# Editing a minibinder against NrdR

The target is the transcriptional repressor NrdR from Chloroflexota: MQCPYCEATDDSRVIDTTRDNQGIRRRRECKVCGRRFNTWEKVTNVTPMLVKGNGEREAFDRDKLIRGIHIACAKRPIPAAGITGLVDQIETYLQQLNKDEVSSRIVGDMVVEGLKELDPIAYIRYAIVYLGLNNLTSVRDMLDSLLADQASAAKPQAKAPVQHHPYEPDHDAATGPDGSSQDEETIDPGTSSPDDPSS

The starting binder is a 74-residue helical miniprotein: NIIKYAAKLLQSDDIEIVIKGAKILIELAEKKAKKNGENIDDYLKAVLKMAAYPEGSEEYDEAYDEAEKELKDQ

Predicted starting complex, target first:
């Protein structure tokens, strides 16, 4: 780290640290010139560009995604933390892919799966838009399947094992580095293609 | 009005009623796509937005006008 006054490198000490949910602010004193300055430490992770079905690219927009989910969740008894938590999981997953581009379907699929756990009505509302963009027959099949599940109300047949979560997001990787070293290096999922996160 | 009816069904707490509303919206979208081959995205999004706002609100009325415009046969 370079002192902004005398340009000495790596010759400062931390004299104060303040932490909040936006990052870590540190007050530093240069050992060479004695002047004090502040630094900010924040997590800077890059999400890949999202490639839509028509080939267009857009950046991941957390607030846009939250707004879309909120519309589907209108008047539903879903805690706000449930929605932000789902979006956090999606954003963290995208950041960990370490890729330049991914299909936007990854995001939509994760939202649908997450809403299915949170509220089945919000799930339907979101899915009719999301699946309708690709295939109206798929939406009709989904709705018929849900009706069949309601009618069958019997003891659960041995449910098919849920295929992997949108990938076990590295329960062997830092899932929230609480500041302790989790020295399990995030296993590079391999050099798999962007459309298949090597999970 | 079929669009407003379907939007109201989507607001229900009863999943079977919500599914009924969803089927109506999908049927209307299929008819539009068959006729014009036009993009149905804005129609589906507009109706979902209607379900999110109170009837009589400005947001509801805007979404209804958008949904009707998208569904309307020119």

The site is a largely hydrophobic, helical surface. Binder helix 2 lies along target I121, I124, I128, L136, L143 and L147, while helix 3 meets I71, V129 and L133. Target R125, R140 and D144 supply polar partners. Throughout, residues numbered up to 52 are the binder's, and those from 68 upward are the target's.

All structures and binding outcomes here are computed, not measured. Each design is compared with the parent sequence, the best one up to that point.

## E16->L/I40->V

E16->L/I40->V is predicted to strengthen binding, and becomes the parent sequence. In helix 2, E16 only grazes target L147 and Q150, whereas leucine rests against Q150. The smaller V40, in a loop, loosens its contact with L136, as does I26. The added nonpolar contact at 16 may explain the gain, though neither edit is tested alone.

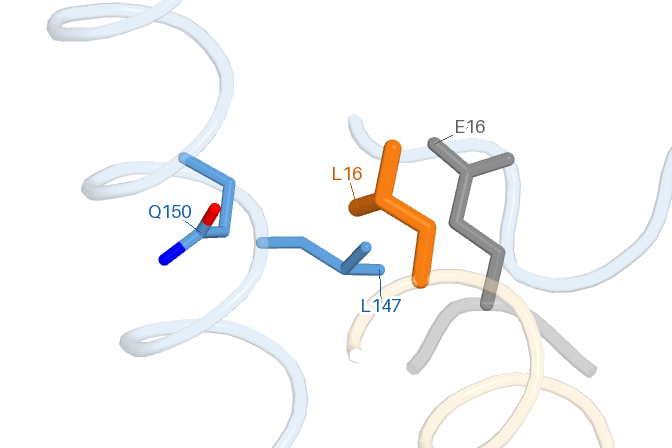
E16->L near target L147 and Q150, with the old side chain gray, the new one orange and target residues blue. These views use one predicted model apiece and draw its polar contacts as dashes; the description keeps to bonds found in a majority of the models.

## Q11->R/E30->F

Q11->R/E30->F leaves predicted affinity about the same, so the parent sequence stays. R11 brings a positive charge close to target K75. F30 gives up the salt bridge to R140 but lies against L136, T137 and R140. As the binder repositions, E27 takes over the bridge, perhaps compensating.

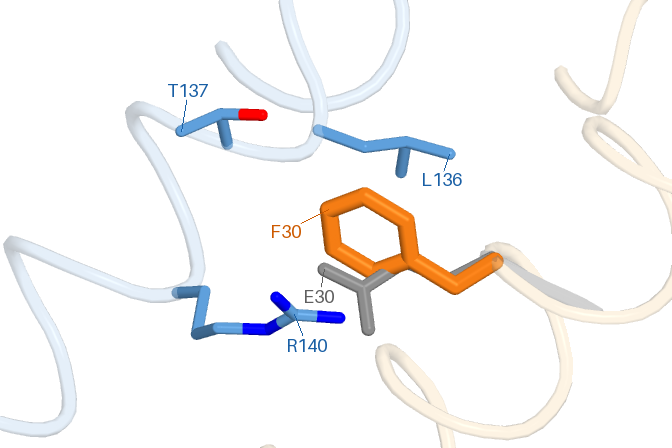
E30->F with target L136, T137 and R140, the old binder overlaid on the new pose.

## L10->N/L25->I

With L10->N/L25->I, the modelled interface deteriorates sharply, and both edits are dropped. Position 10, in helix 1, keeps its backbone hydrogen bond to target R125, and position 25 makes no consistent contact either way. The binder moves, however, separating A22 from I128, D41 from L133 and L44 from G132. Polar asparagine may poorly replace a leucine that supports this arrangement.

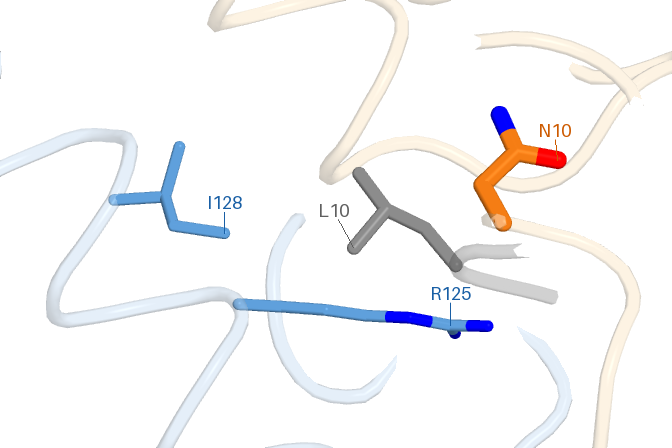
L10->N beside target R125 and I128.

## E27->Q/D41->H

E27->Q/D41->H makes no appreciable difference to computed binding and is not kept. Q27 loses a marginal contact with target R140, while H41, in helix 3, meets L133 as aspartate does. Neither original negative charge seems essential.

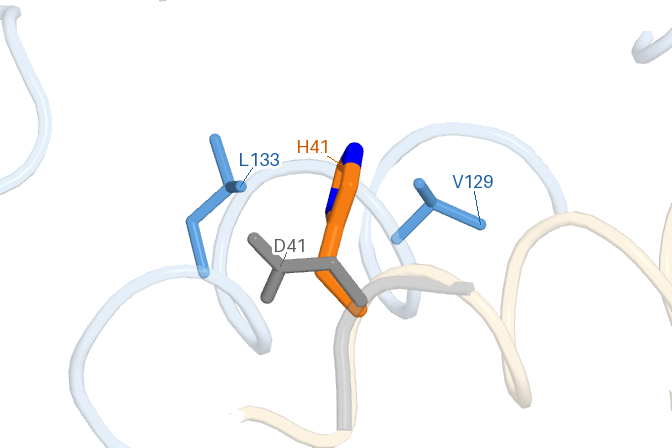
D41->H near target V129 and L133, the old binder superimposed on the new pose.

## L25->I/L48->F

The modelled interface holds steady with L25->I/L48->F, and the parent sequence is retained. F48, in helix 3, preserves leucine's contacts with target I71, R125 and V129 and adds A72, though K45 leaves V129. I25 merely brushes I128. Its tolerance here points to L10->N as the likelier cause of the earlier loss.

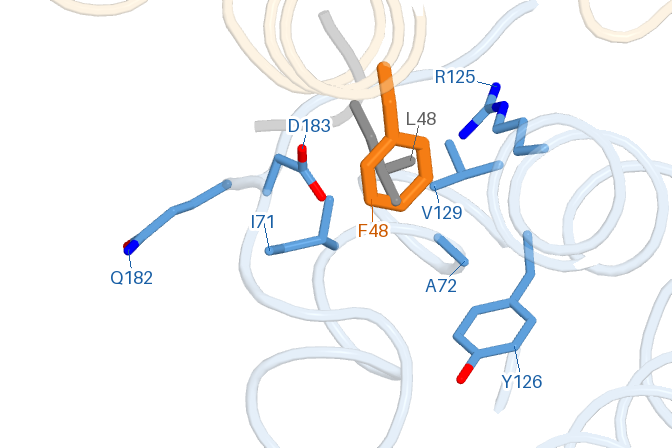
L48->F among target I71, A72, R125 and V129.

## K23->I/A29->I

K23->I/A29->I is expected to reduce affinity and is set aside. K23 reaches along target L143 and L147 and forms a salt bridge with D144; isoleucine keeps only L143. Position 29 meets L136 before and after. Leaving D144 without its partner is a plausible cost, even with a new bridge from E27 to R140.

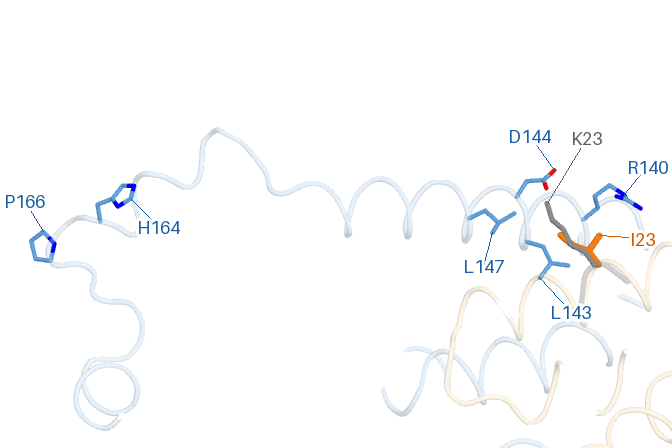
K23->I with target L143, D144 and L147.

## L10->I/V18->L/K49->E

L10->I/V18->L/K49->E is computed to be unfavorable, leaving the parent sequence in place. I10 keeps the backbone bond to target R125, L18 still meets I121 and I124, and E49 makes firmer contact with I71. Neighboring I19 loses I124, perhaps displaced by the larger L18, but the contacts offer no clear explanation.

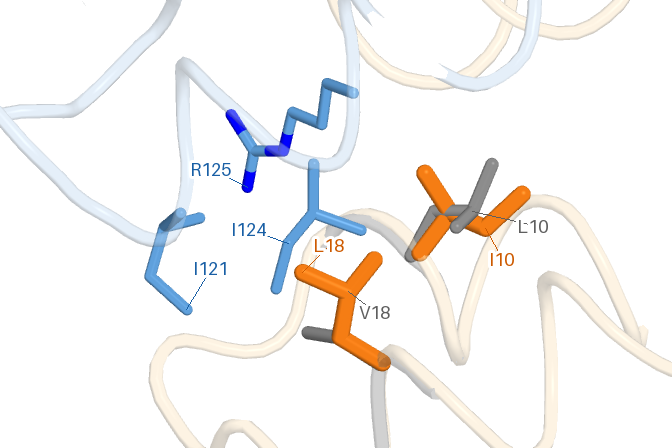
V18->L and L10->I near target I121, I124 and R125, with the old binder aligned to the new pose.

## I19->Q/A22->L/K49->W

I19->Q/A22->L/K49->W is predicted to weaken binding greatly and is discarded. Q19 gains a hydrogen bond to target Q150 but loses isoleucine's contacts with I124 and L146. L22 trades I128 for I124, and W49 only skims the target. The binder shifts, breaking the L10 bond to R125 and pulling I15 off I121 and I124. Polarity at 19 and bulk at 22 could each disturb this hydrophobic center.

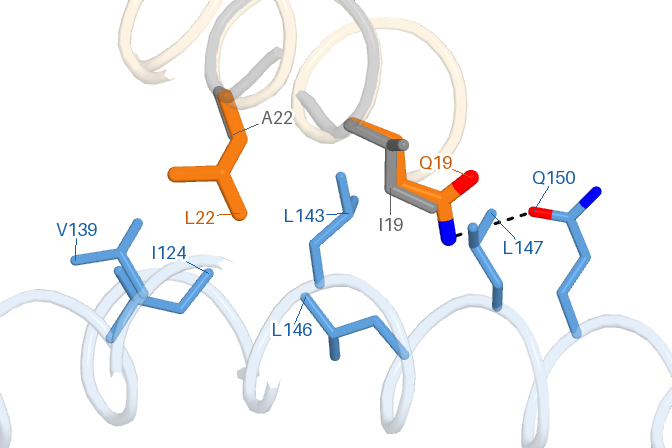
I19->Q and A22->L with target I124, L143, L146, L147 and Q150, the old binder overlaid on the new pose.

## I15->L/V18->F

A large drop in affinity is expected from I15->L/V18->F, so neither edit carries forward. At the start of helix 2, I15 touches target I121, I124 and Q150, but L15 reaches only P120. F18 retains I121 and I124, while the repositioned binder loses the L10 bond to R125 and the A22 contact with I128. Both enlargements of V18 accompany losses, suggesting limited room.

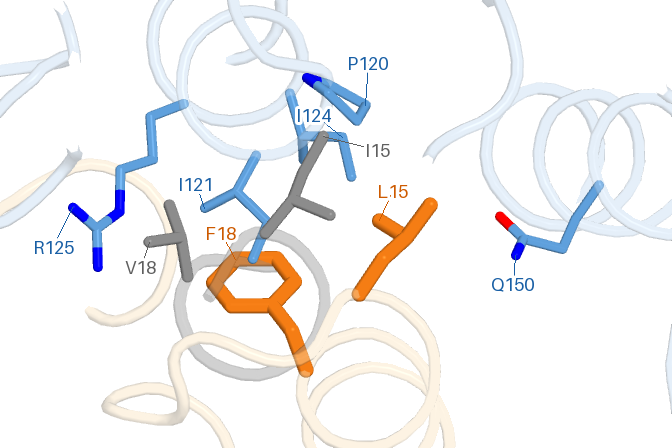
I15->L and V18->F against target P120, I121, I124 and Q150.

## L10->Q/L48->D

The modelled interface deteriorates with L10->Q/L48->D, and the parent sequence stands. Q10 loses the backbone bond to target R125. D48 keeps V129 but gives up I71 and R125, forming no salt bridge with the arginine. A short, charged side chain probably suits this nonpolar patch poorly, though either edit could be responsible.

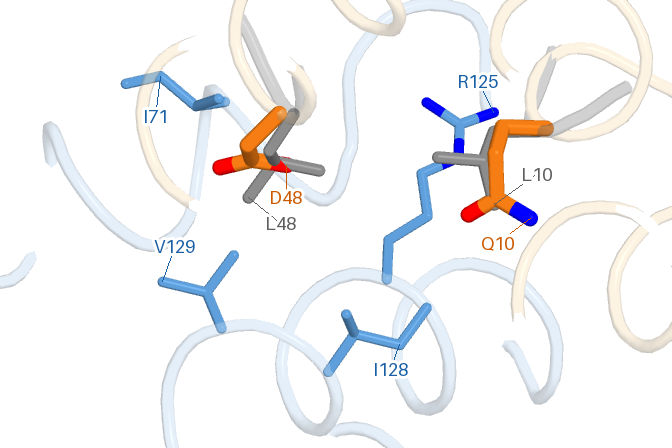
L48->D and L10->Q near target I71, R125, I128 and V129.

## I17->T/D41->N/L48->I

I17->T/D41->N/L48->I is expected to enhance affinity and becomes the new parent sequence. Position 17 has no consistent target contact. N41 keeps L133 and adds a hydrogen bond to the V129 backbone, which its amide can donate and aspartate cannot. I48 exchanges I71 for I128 while holding R125 and V129. L44 also reaches I128, and I26 regains L136. Helix 3 may be better seated, but no single edit can claim the credit.

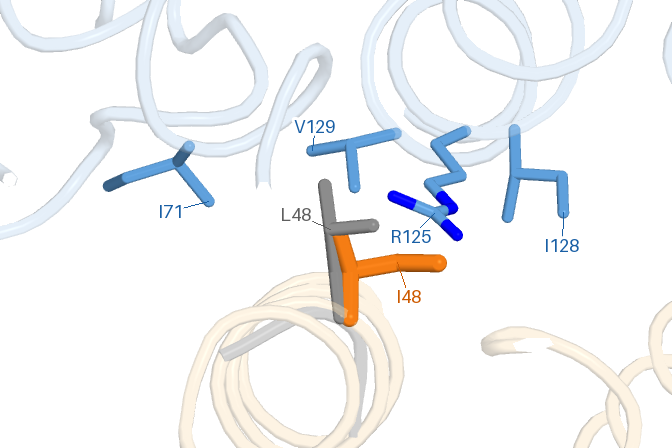
L48->I with target I71, R125, I128 and V129, the old binder superimposed on the new pose.

## D14->E/A22->L/E30->L

D14->E/A22->L/E30->L is computed to be strongly unfavorable and is not adopted. Loop position 14 stays at the margin of target I121, and L30 forfeits the R140 salt bridge. L22 still meets I128 and L143, but I15, V18 and K23 lose contacts. Since the earlier F30 design tolerates losing that bridge, while both L22 designs fare much worse, leucine at 22 may wedge helix 2 out of place.

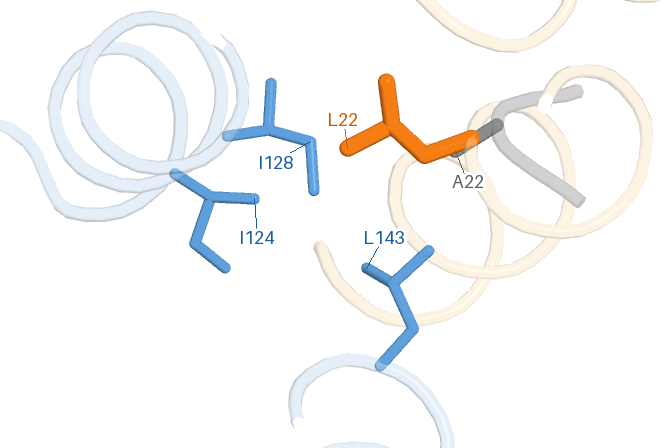
A22->L beside target I124, I128 and L143.

## I26->L/I48->Y

Predicted binding weakens markedly with I26->L/I48->Y, and the pair is dropped. L26 keeps target L136 and V139 and adds R140. Y48 hydrogen-bonds to the backbones of G68 and A72 but leaves I128, as does L44, and the N41 bond to V129 disappears. Phenylalanine is tolerated at 48 in an earlier parent sequence, so size alone seems an insufficient explanation; the hydroxyl may draw helix 3 into a poorer position.

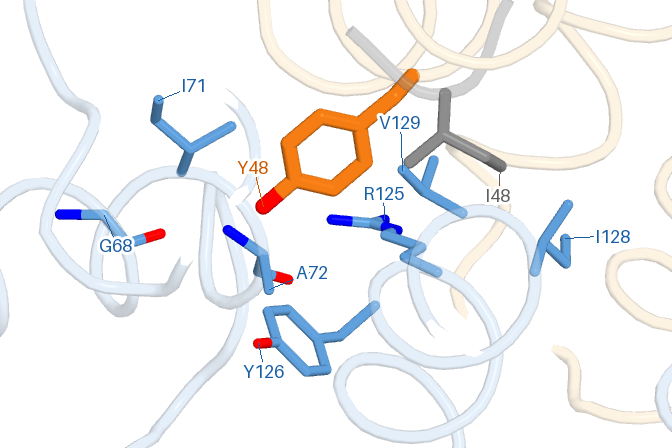
I48->Y among target G68, I71, A72, R125, I128 and V129.

## K23->Y/Y43->F

The modelled interface improves with K23->Y/Y43->F, which becomes the parent sequence. Y23 keeps target L143 and replaces the salt bridge with hydrogen bonds to the side chain and backbone of D144. I26 and E30 settle against R140, although I19 leaves L143. Like lysine, and unlike isoleucine, tyrosine offers both nonpolar surface and a donor for D144. Position 43 has no consistent target contact, but could contribute through the binder's fold.

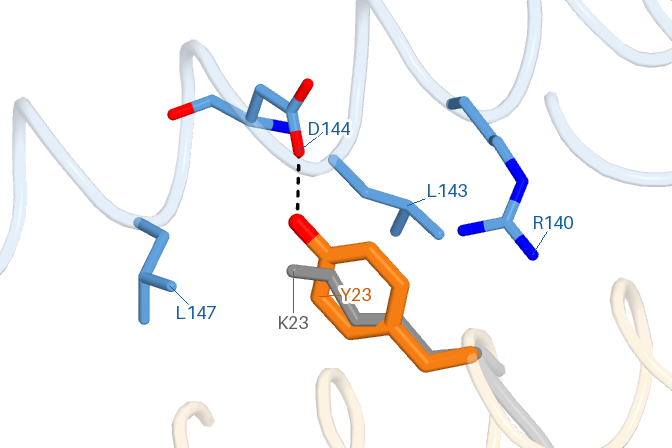
K23->Y with target R140, L143, D144 and L147, the old binder aligned to the new pose.

## I26->N/I48->N

I26->N/I48->N is predicted to weaken binding and is not kept. N26 retains target V139 but loses L136 and R140. N48 gains a hydrogen bond to the R125 backbone but loses I128. The new bond apparently cannot make up for the missing hydrophobic contact.

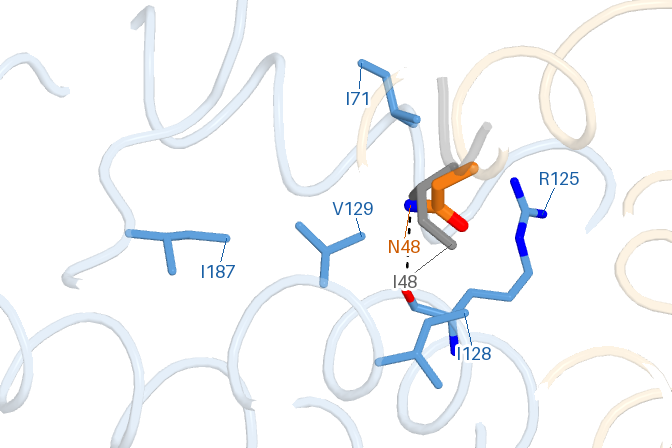
I48->N near target I71, R125, I128 and V129.

## The final design

The best design carries E16->L/I17->T/K23->Y/I40->V/D41->N/Y43->F/L48->I. It is predicted to bind far more strongly than the starting binder, with a confidently modelled interface.

Its sequence is: NIIKYAAKLLQSDDILTVIKGAYILIELAEKKAKKNGENVNDFLKAVIKMAAYPEGSEEYDEAYDEAEKELKDQ

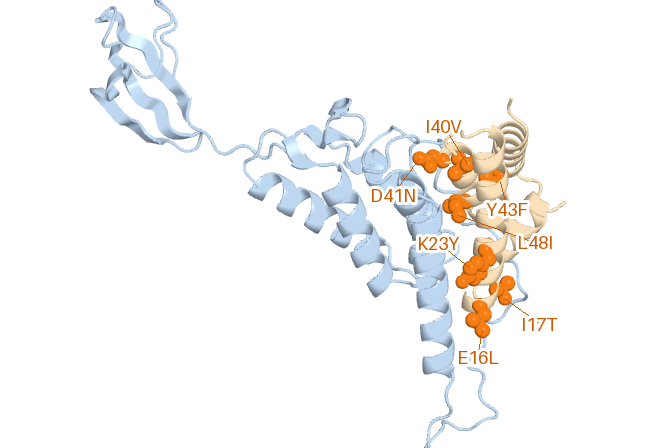
The final complex, with the target pale blue, the binder pale orange and side chains that differ from the start as orange spheres.

## What this target wants

The predictions favor a closely fitting hydrophobic face on binder helix 2: I15 and V18 against target I121 and I124, I19 against L146 and L147, a small A22 against I128 and L143, and I26 against L136 and V139. At its edges, they favor leucine at 16 beside Q150 and a side chain at 23, such as tyrosine, that covers L143 while bonding to D144. E30 pairs with R140 but appears replaceable.

On helix 3, the favored arrangement puts L44 against target I128, N41 beside L133, and a nonpolar residue at 48, with isoleucine meeting R125, I128 and V129. In helix 1, L10 bonds to R125 through its backbone, and every design replacing it fares worse.

The predictions argue against extra bulk at 18 or 22, polar side chains at 10, 19, 26 or 48, and trading hydrophobic contact for a hydrogen bond. Because the edits come in groups, these preferences for individual positions remain inferences.